# Swapping residues in a nanobody against an RraA family protein

The target is a bacterial RraA family protein.

Target sequence: MESKINLPAPLLPDSIIQRAKALGSALLADGMKDLGVENDGAMSRDINPVDIYMRVVGTAFTLETENGDNLPIHLSMKLLSEGYVMVIDGKGFSGAAYFGDLIARQARAVGAAAMIVDGCVRDRDELTEMGYPVFAAGFMQRGPVKKNPGRVNCPITCGGVRVNPGDLVVGDADGVTVVPREKIEEALAAAEKKDAYEVERREKIQAYTHAKVSGGKLFNLSPAWVDKQLVGLGIKL

Starting nanobody, numbered sequentially rather than by an antibody scheme: DVQLQASGGGSVQAGGSLRLSCVASQNILTLFFIGWYRQVPGSQRERVALIQGNRISYAGSVEGRFTISRDNAKNSIYLQMNNLKPEDSAVYYCRANYFGDYWGQGTQVTVSS

All structures and binding effects described here are computed predictions, not laboratory measurements.

## Round 1: phenylalanine 32 to glutamate

The binder's Phe32 sits in CDR1, the first binding loop. Its contacts are unknown, because the starting design cannot be placed reliably on the target. With glutamate here, the binder is predicted to bind more loosely. The variant has no dependable pose either, so contacts cannot explain the loss. Phe32 stays.

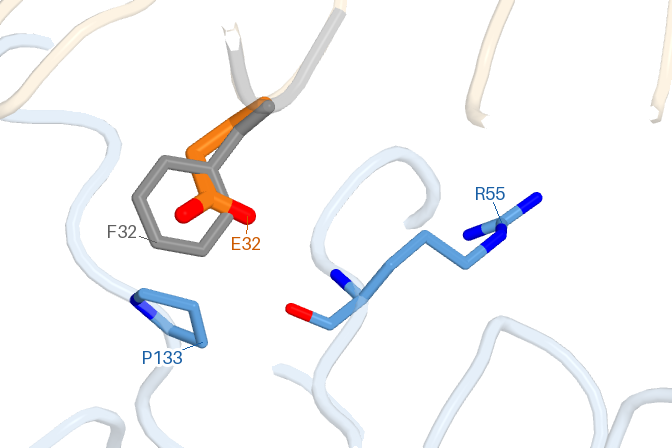
Phenylalanine 32 (gray) to glutamate (orange), with target Arg55 and Pro133 (blue) and the old binder laid onto the new pose. Only one of the repeated predictions is pictured each time, with dashes for its possible hydrogen bonds; the discussion ignores those that don't recur across predictions.

## Round 2: asparagine 54 to glycine

Asn54, in the binder's CDR2, likewise has no known partners. After the swap to glycine, the binder is expected to lose affinity relative to the starting design. Its placement remains uncertain, leaving the cause open, and the swap is dropped.

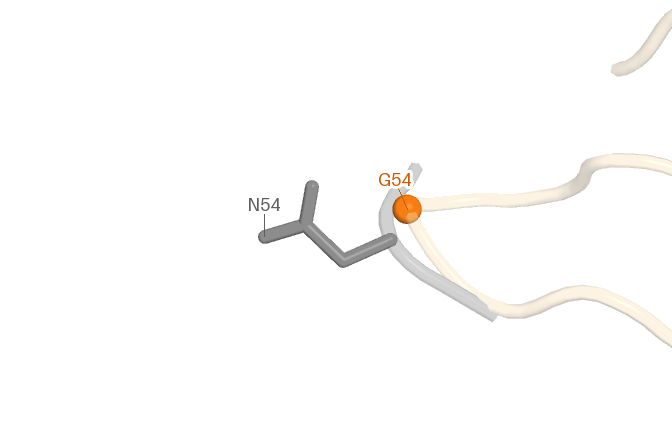
Asparagine 54 to glycine, with the old binder laid onto the new pose and no target residue near enough to draw.

## Round 3: phenylalanine 99 to tyrosine

This swap adds a hydroxyl to the binder's Phe99, a CDR3 residue whose contacts are also unresolved. Predicted binding improves greatly.

Tyr99 rests against target Val56 and Ala113 and hydrogen bonds to the backbone of target Val57. Both rings can cover a nonpolar patch, but only tyrosine's side chain can make that bond, which probably helps fix the loop in place. This becomes the best design so far.

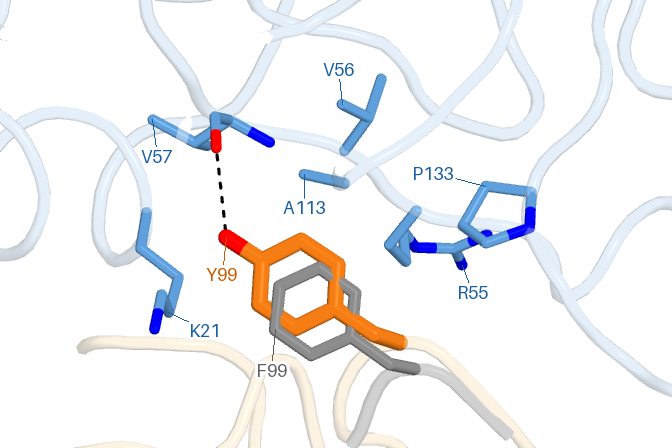
Phenylalanine 99 to tyrosine, among target Lys21, Arg55, Val56, Val57, Ala113 and Pro133.

## Round 4: arginine 55 to phenylalanine

The binder's Arg55, in CDR2, hydrogen bonds to the backbone of target Leu23 and lies against target Arg202, despite their shared positive charge. Versus the best design so far, the phenylalanine variant is predicted to be a much weaker binder.

It no longer has a clear position on the target. Losing a flexible hydrogen bond donor may cost more than relieving the repulsion gains, so arginine stays.

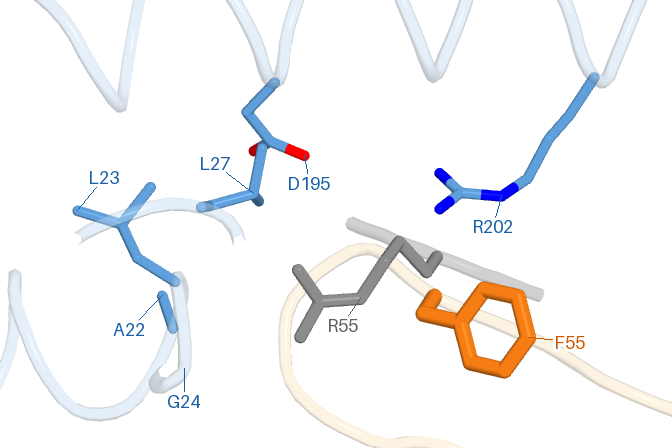
Arginine 55 to phenylalanine, with target residues including Leu23, Asp195 and Arg202.

## Round 5: threonine 30 to aspartate

Thr30, in the binder's CDR1, makes a backbone hydrogen bond to target Lys21. Once aspartate takes its place, the modelled binder holds the target about as before.

Asp30 keeps that bond, which needs no particular side chain, and adds one to target Gln18. The extra bond may only repay the cost of pulling water away from a charged group. Thr30 is retained.

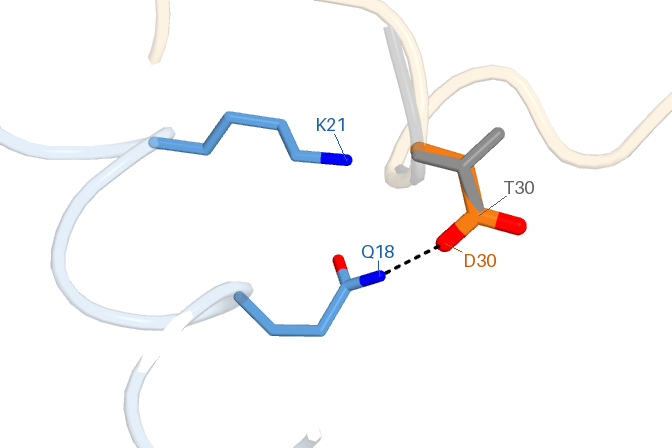
Threonine 30 to aspartate, beside target Gln18 and Lys21.

## Round 6: asparagine 97 to glycine

In CDR3, the binder's Asn97 hydrogen bonds to the backbone of target Tyr53. After the swap to glycine, the binder shows a large loss in predicted affinity.

No trustworthy pose remains. Glycine removes the bonding amide and loosens the backbone, and either could unsettle the loop that carries Tyr99. The design keeps Asn97.

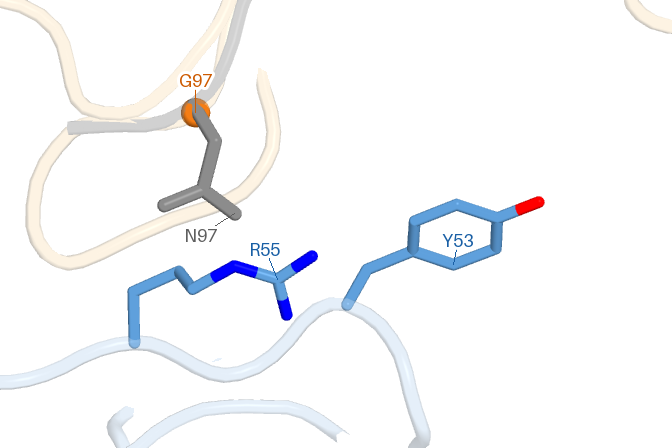
Asparagine 97 to glycine, with target Tyr53 and Arg55.

## Round 7: glycine 100 to proline

The binder's Gly100, also in CDR3, only grazes target Gly131. With proline here, computed binding deteriorates sharply.

The complex becomes uncertain, which so faint a contact hardly explains. Proline's ring restricts the backbone and may forbid a shape that glycine allows next to Tyr99. Gly100 stays.

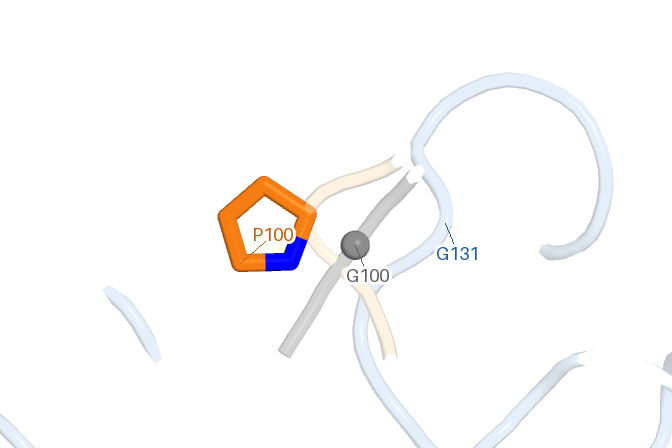
Glycine 100 to proline near target Gly131, with the variant laid onto the earlier design's pose.

## Round 8: serine 57 to aspartate

Ser57, in the binder's CDR2, has no consistent contact with the target. Versus the best design so far, the aspartate variant is predicted to be the stronger binder.

Asp57 finds no steady partner either, so the contacts do not explain the gain, though a longer-range charge effect is possible. Asp57 is carried forward with Tyr99.

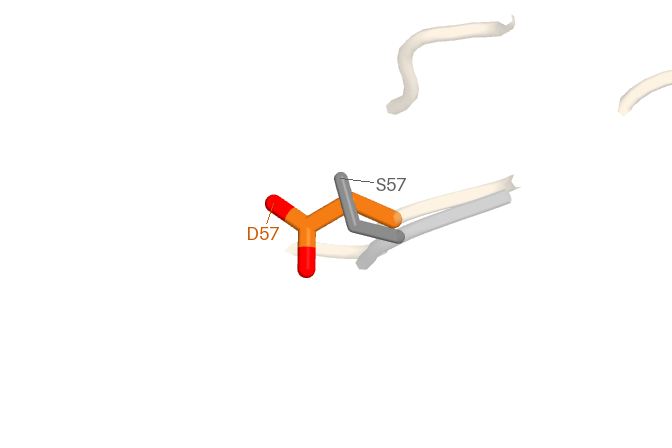
Serine 57 to aspartate, with no target residue close enough to show.

## Round 9: phenylalanine 32 to glycine

The binder's Phe32 now nestles among target Lys21, Arg55, Val56 and Val57. Once it becomes glycine, the binder is expected to bind far more loosely.

The variant cannot be placed with confidence. The ring probably fills the space between the valines and the long lysine and arginine stems, which glycine would leave empty. The swap is discarded.

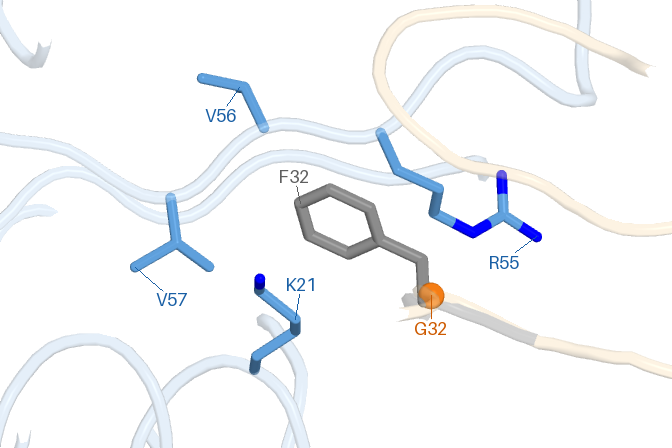
Phenylalanine 32 to glycine, laid onto the earlier design's pose, with target Lys21, Arg55, Val56 and Val57.

## Round 10: tyrosine 99 to phenylalanine

The binder's Tyr99 contacts target Val56 and Ala113 and bonds to the backbone of target Val57. After its return to phenylalanine, now with Asp57 in the binder, predicted affinity falls steeply.

The binder loses its defined pose, which supports the idea that the hydroxyl anchors CDR3. Tyr99 remains.

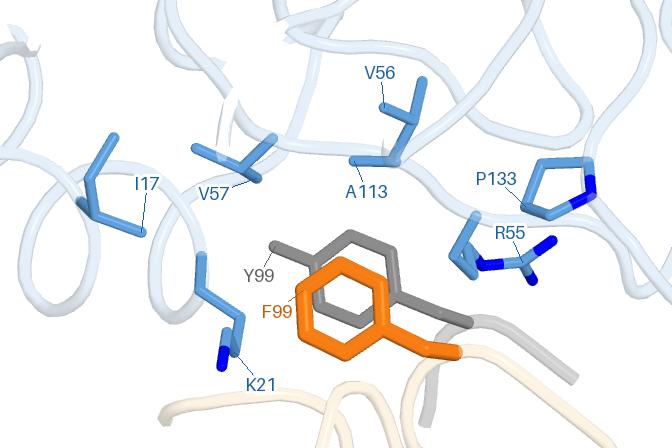
Tyrosine 99 to phenylalanine, with target residues including Val56, Val57, Ala113 and Pro133.

## Round 11: tyrosine 98 to aspartate

Tyr98, in the binder's CDR3, just brushes target Lys21. With aspartate in its place, modelled binding improves substantially.

Asp98 forms a salt bridge with that lysine, so a small acid seems to suit the spot better than an underused ring. CDR2 changes too: binder Asp57 gains a salt bridge with target Arg202, while binder Arg55 loses its bond to the backbone of target Leu23. Both new charge pairs may contribute. Asp98 joins the best design so far.

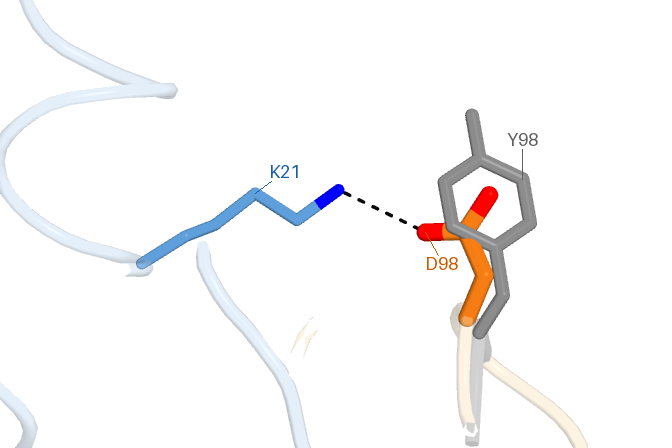
Tyrosine 98 to aspartate, beside target Lys21.

## Round 12: tyrosine 99 to phenylalanine, alongside Asp98

The binder's Tyr99 now packs against target Val56, Val57, Ala113 and Pro133, still bonding to the Val57 backbone. Versus the best design so far, the phenylalanine variant is predicted to be the weaker binder.

This time a pose survives, but Phe99 touches only Val56 and Ala113, and the bridge from binder Asp57 to target Arg202 disappears. Asp98 may cushion the loss of the hydroxyl without making up for it. Tyrosine is kept.

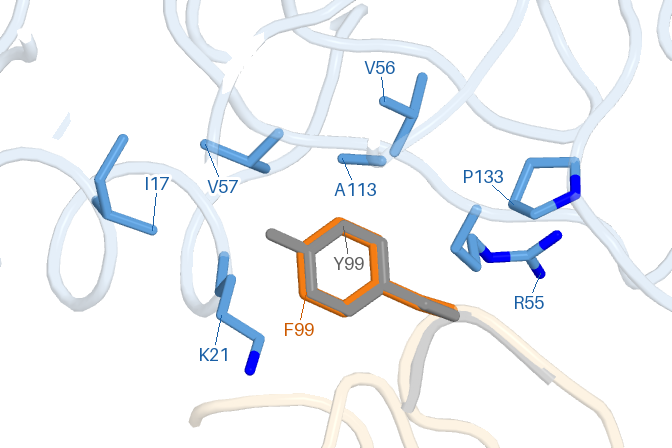
Tyrosine 99 to phenylalanine in the Asp98 design, with target residues including Val56, Val57, Ala113 and Pro133.

## Round 13: phenylalanine 33 to leucine

In CDR1, the binder's Phe33 lies against target Tyr53 and Arg55. Once leucine replaces it, the binder is predicted to hold the target much more loosely.

Leu33 scarcely reaches target Arg55 and loses Tyr53, while binder Asp101 ends up near another negative charge, target Asp51. A broad, flat ring probably fits these flat-ended side chains in a way that branched leucine cannot. Phe33 stays.

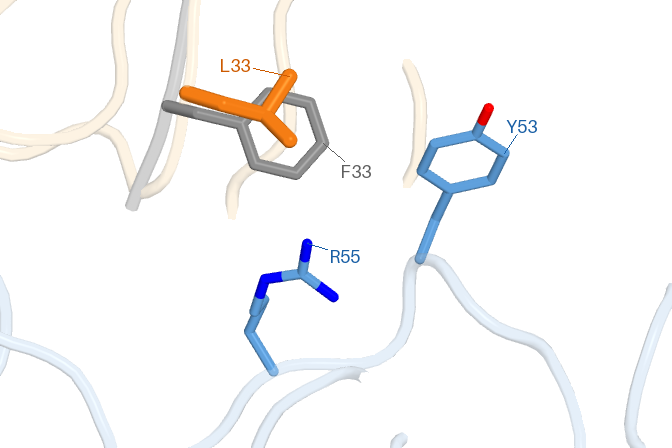
Phenylalanine 33 to leucine, with target Tyr53 and Arg55.

## Round 14: phenylalanine 32 to leucine

The binder's Phe32 still touches target Lys21, Arg55, Val56 and Val57. After the swap to leucine, the binder shows a large drop in computed affinity.

As with glycine, no reliable pose emerges. Being nonpolar is apparently not enough here, and the ring's size and shape likely matter. Phe32 is retained.

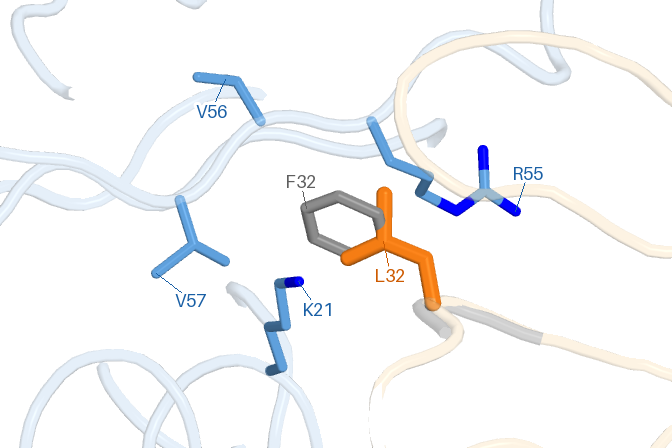
Phenylalanine 32 to leucine, among target Lys21, Arg55, Val56 and Val57.

## Round 15: phenylalanine 33 to proline

This swap replaces the binder's Phe33, the ring resting on target Tyr53 and Arg55. Predicted binding deteriorates severely.

The variant has no settled placement. Like leucine, proline lacks an aromatic face, and it may also distort the backbone beside Phe32. The swap is dropped.

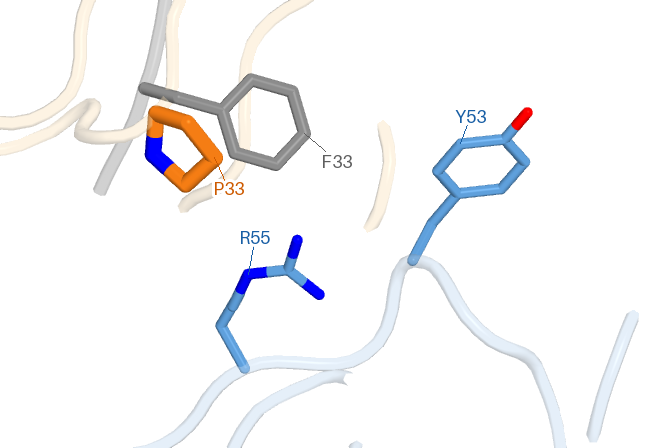
Phenylalanine 33 to proline, with target Tyr53 and Arg55.

## Round 16: aspartate 98 to serine

The binder's Asp98 pairs with target Lys21 in a salt bridge. Versus the best design so far, the serine variant is expected to be the weaker binder.

Ser98 makes no lasting target contact. Binder Arg55 picks up packing with target Leu27, and binder Tyr99 with target Lys21, but these apparently do not repay the lost charge pair. Asp98 stays.

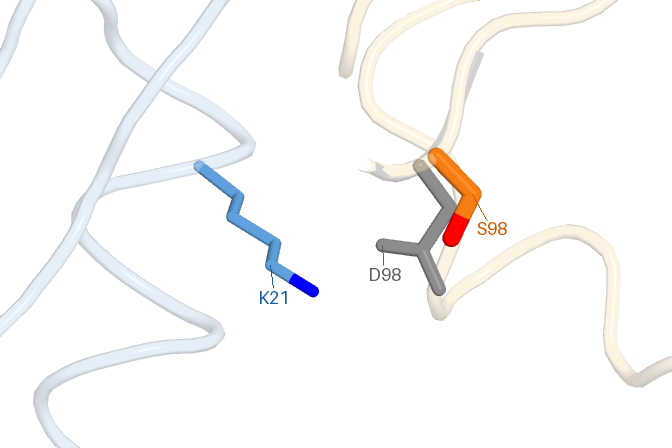
Aspartate 98 to serine, beside target Lys21.

## Round 17: leucine 29 to histidine

Leu29, in the binder's CDR1, makes only glancing contact with target Gln18. With histidine here, the binder is predicted to bind about as before.

His29 touches Gln18 just as lightly, suggesting an edge position where neither side chain contributes much. Leu29 is kept.

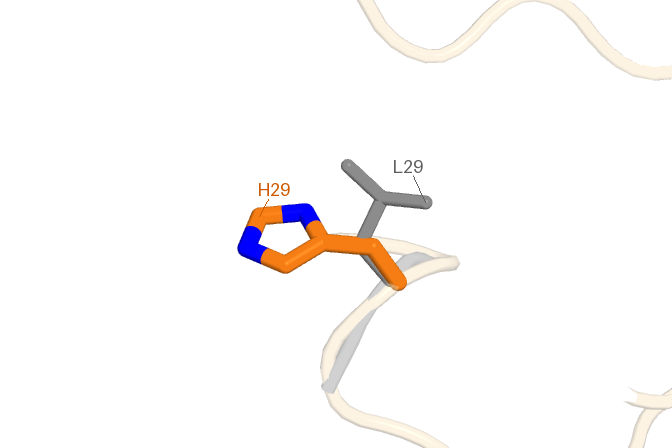
Leucine 29 to histidine, with no target residue near enough to draw.

## The resulting design

The best design overall comes from round 11 and carries three swaps: serine 57 to aspartate, tyrosine 98 to aspartate and phenylalanine 99 to tyrosine. It is predicted to bind far better than the start, with a confidently modelled interface.

Final sequence: DVQLQASGGGSVQAGGSLRLSCVASQNILTLFFIGWYRQVPGSQRERVALIQGNRIDYAGSVEGRFTISRDNAKNSIYLQMNNLKPEDSAVYYCRANDYGDYWGQGTQVTVSS

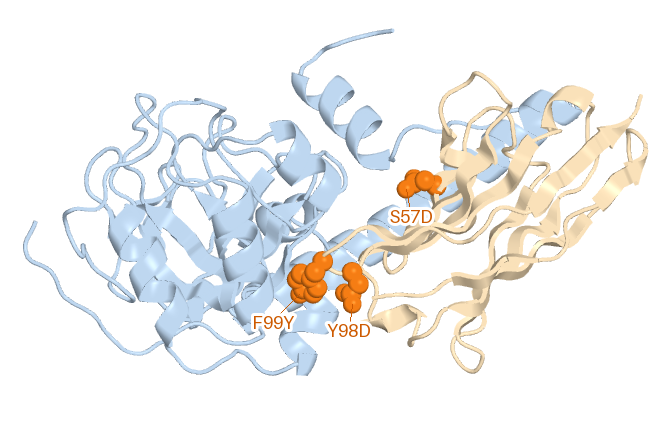
The whole final complex, with the target pale blue, the binder pale orange and the side chains that differ from the start as orange spheres.

## What this target wants from a binder

The predictions favor three aromatic residues gathered around the target stretch from Tyr53 to Val57. Binder positions 32 and 33 prefer phenylalanine, and even leucine is a poor substitute at either. Position 99 prefers tyrosine, whose ring covers a nonpolar patch while its hydroxyl reaches the target backbone.

Around that core, they favor matched polar partners: binder Asn97 for the backbone of target Tyr53, Asp98 for target Lys21, and Asp57 for target Arg202, a bridge that appears only with both Asp98 and Tyr99 present. In the final model, binder Asn54 also bonds to target Asp195, and binder Arg95, which is never varied, rests on target Tyr53. Binder positions 29 and 30 each tolerate the one alternative tried.

The changes to avoid, on these predictions, are shrinking the core rings, removing the hydroxyl at 99 or the charge at 98, and placing glycine at 97 or proline at 100. The binder's Arg55 is also strongly favored over phenylalanine, even though it sits beside a like charge.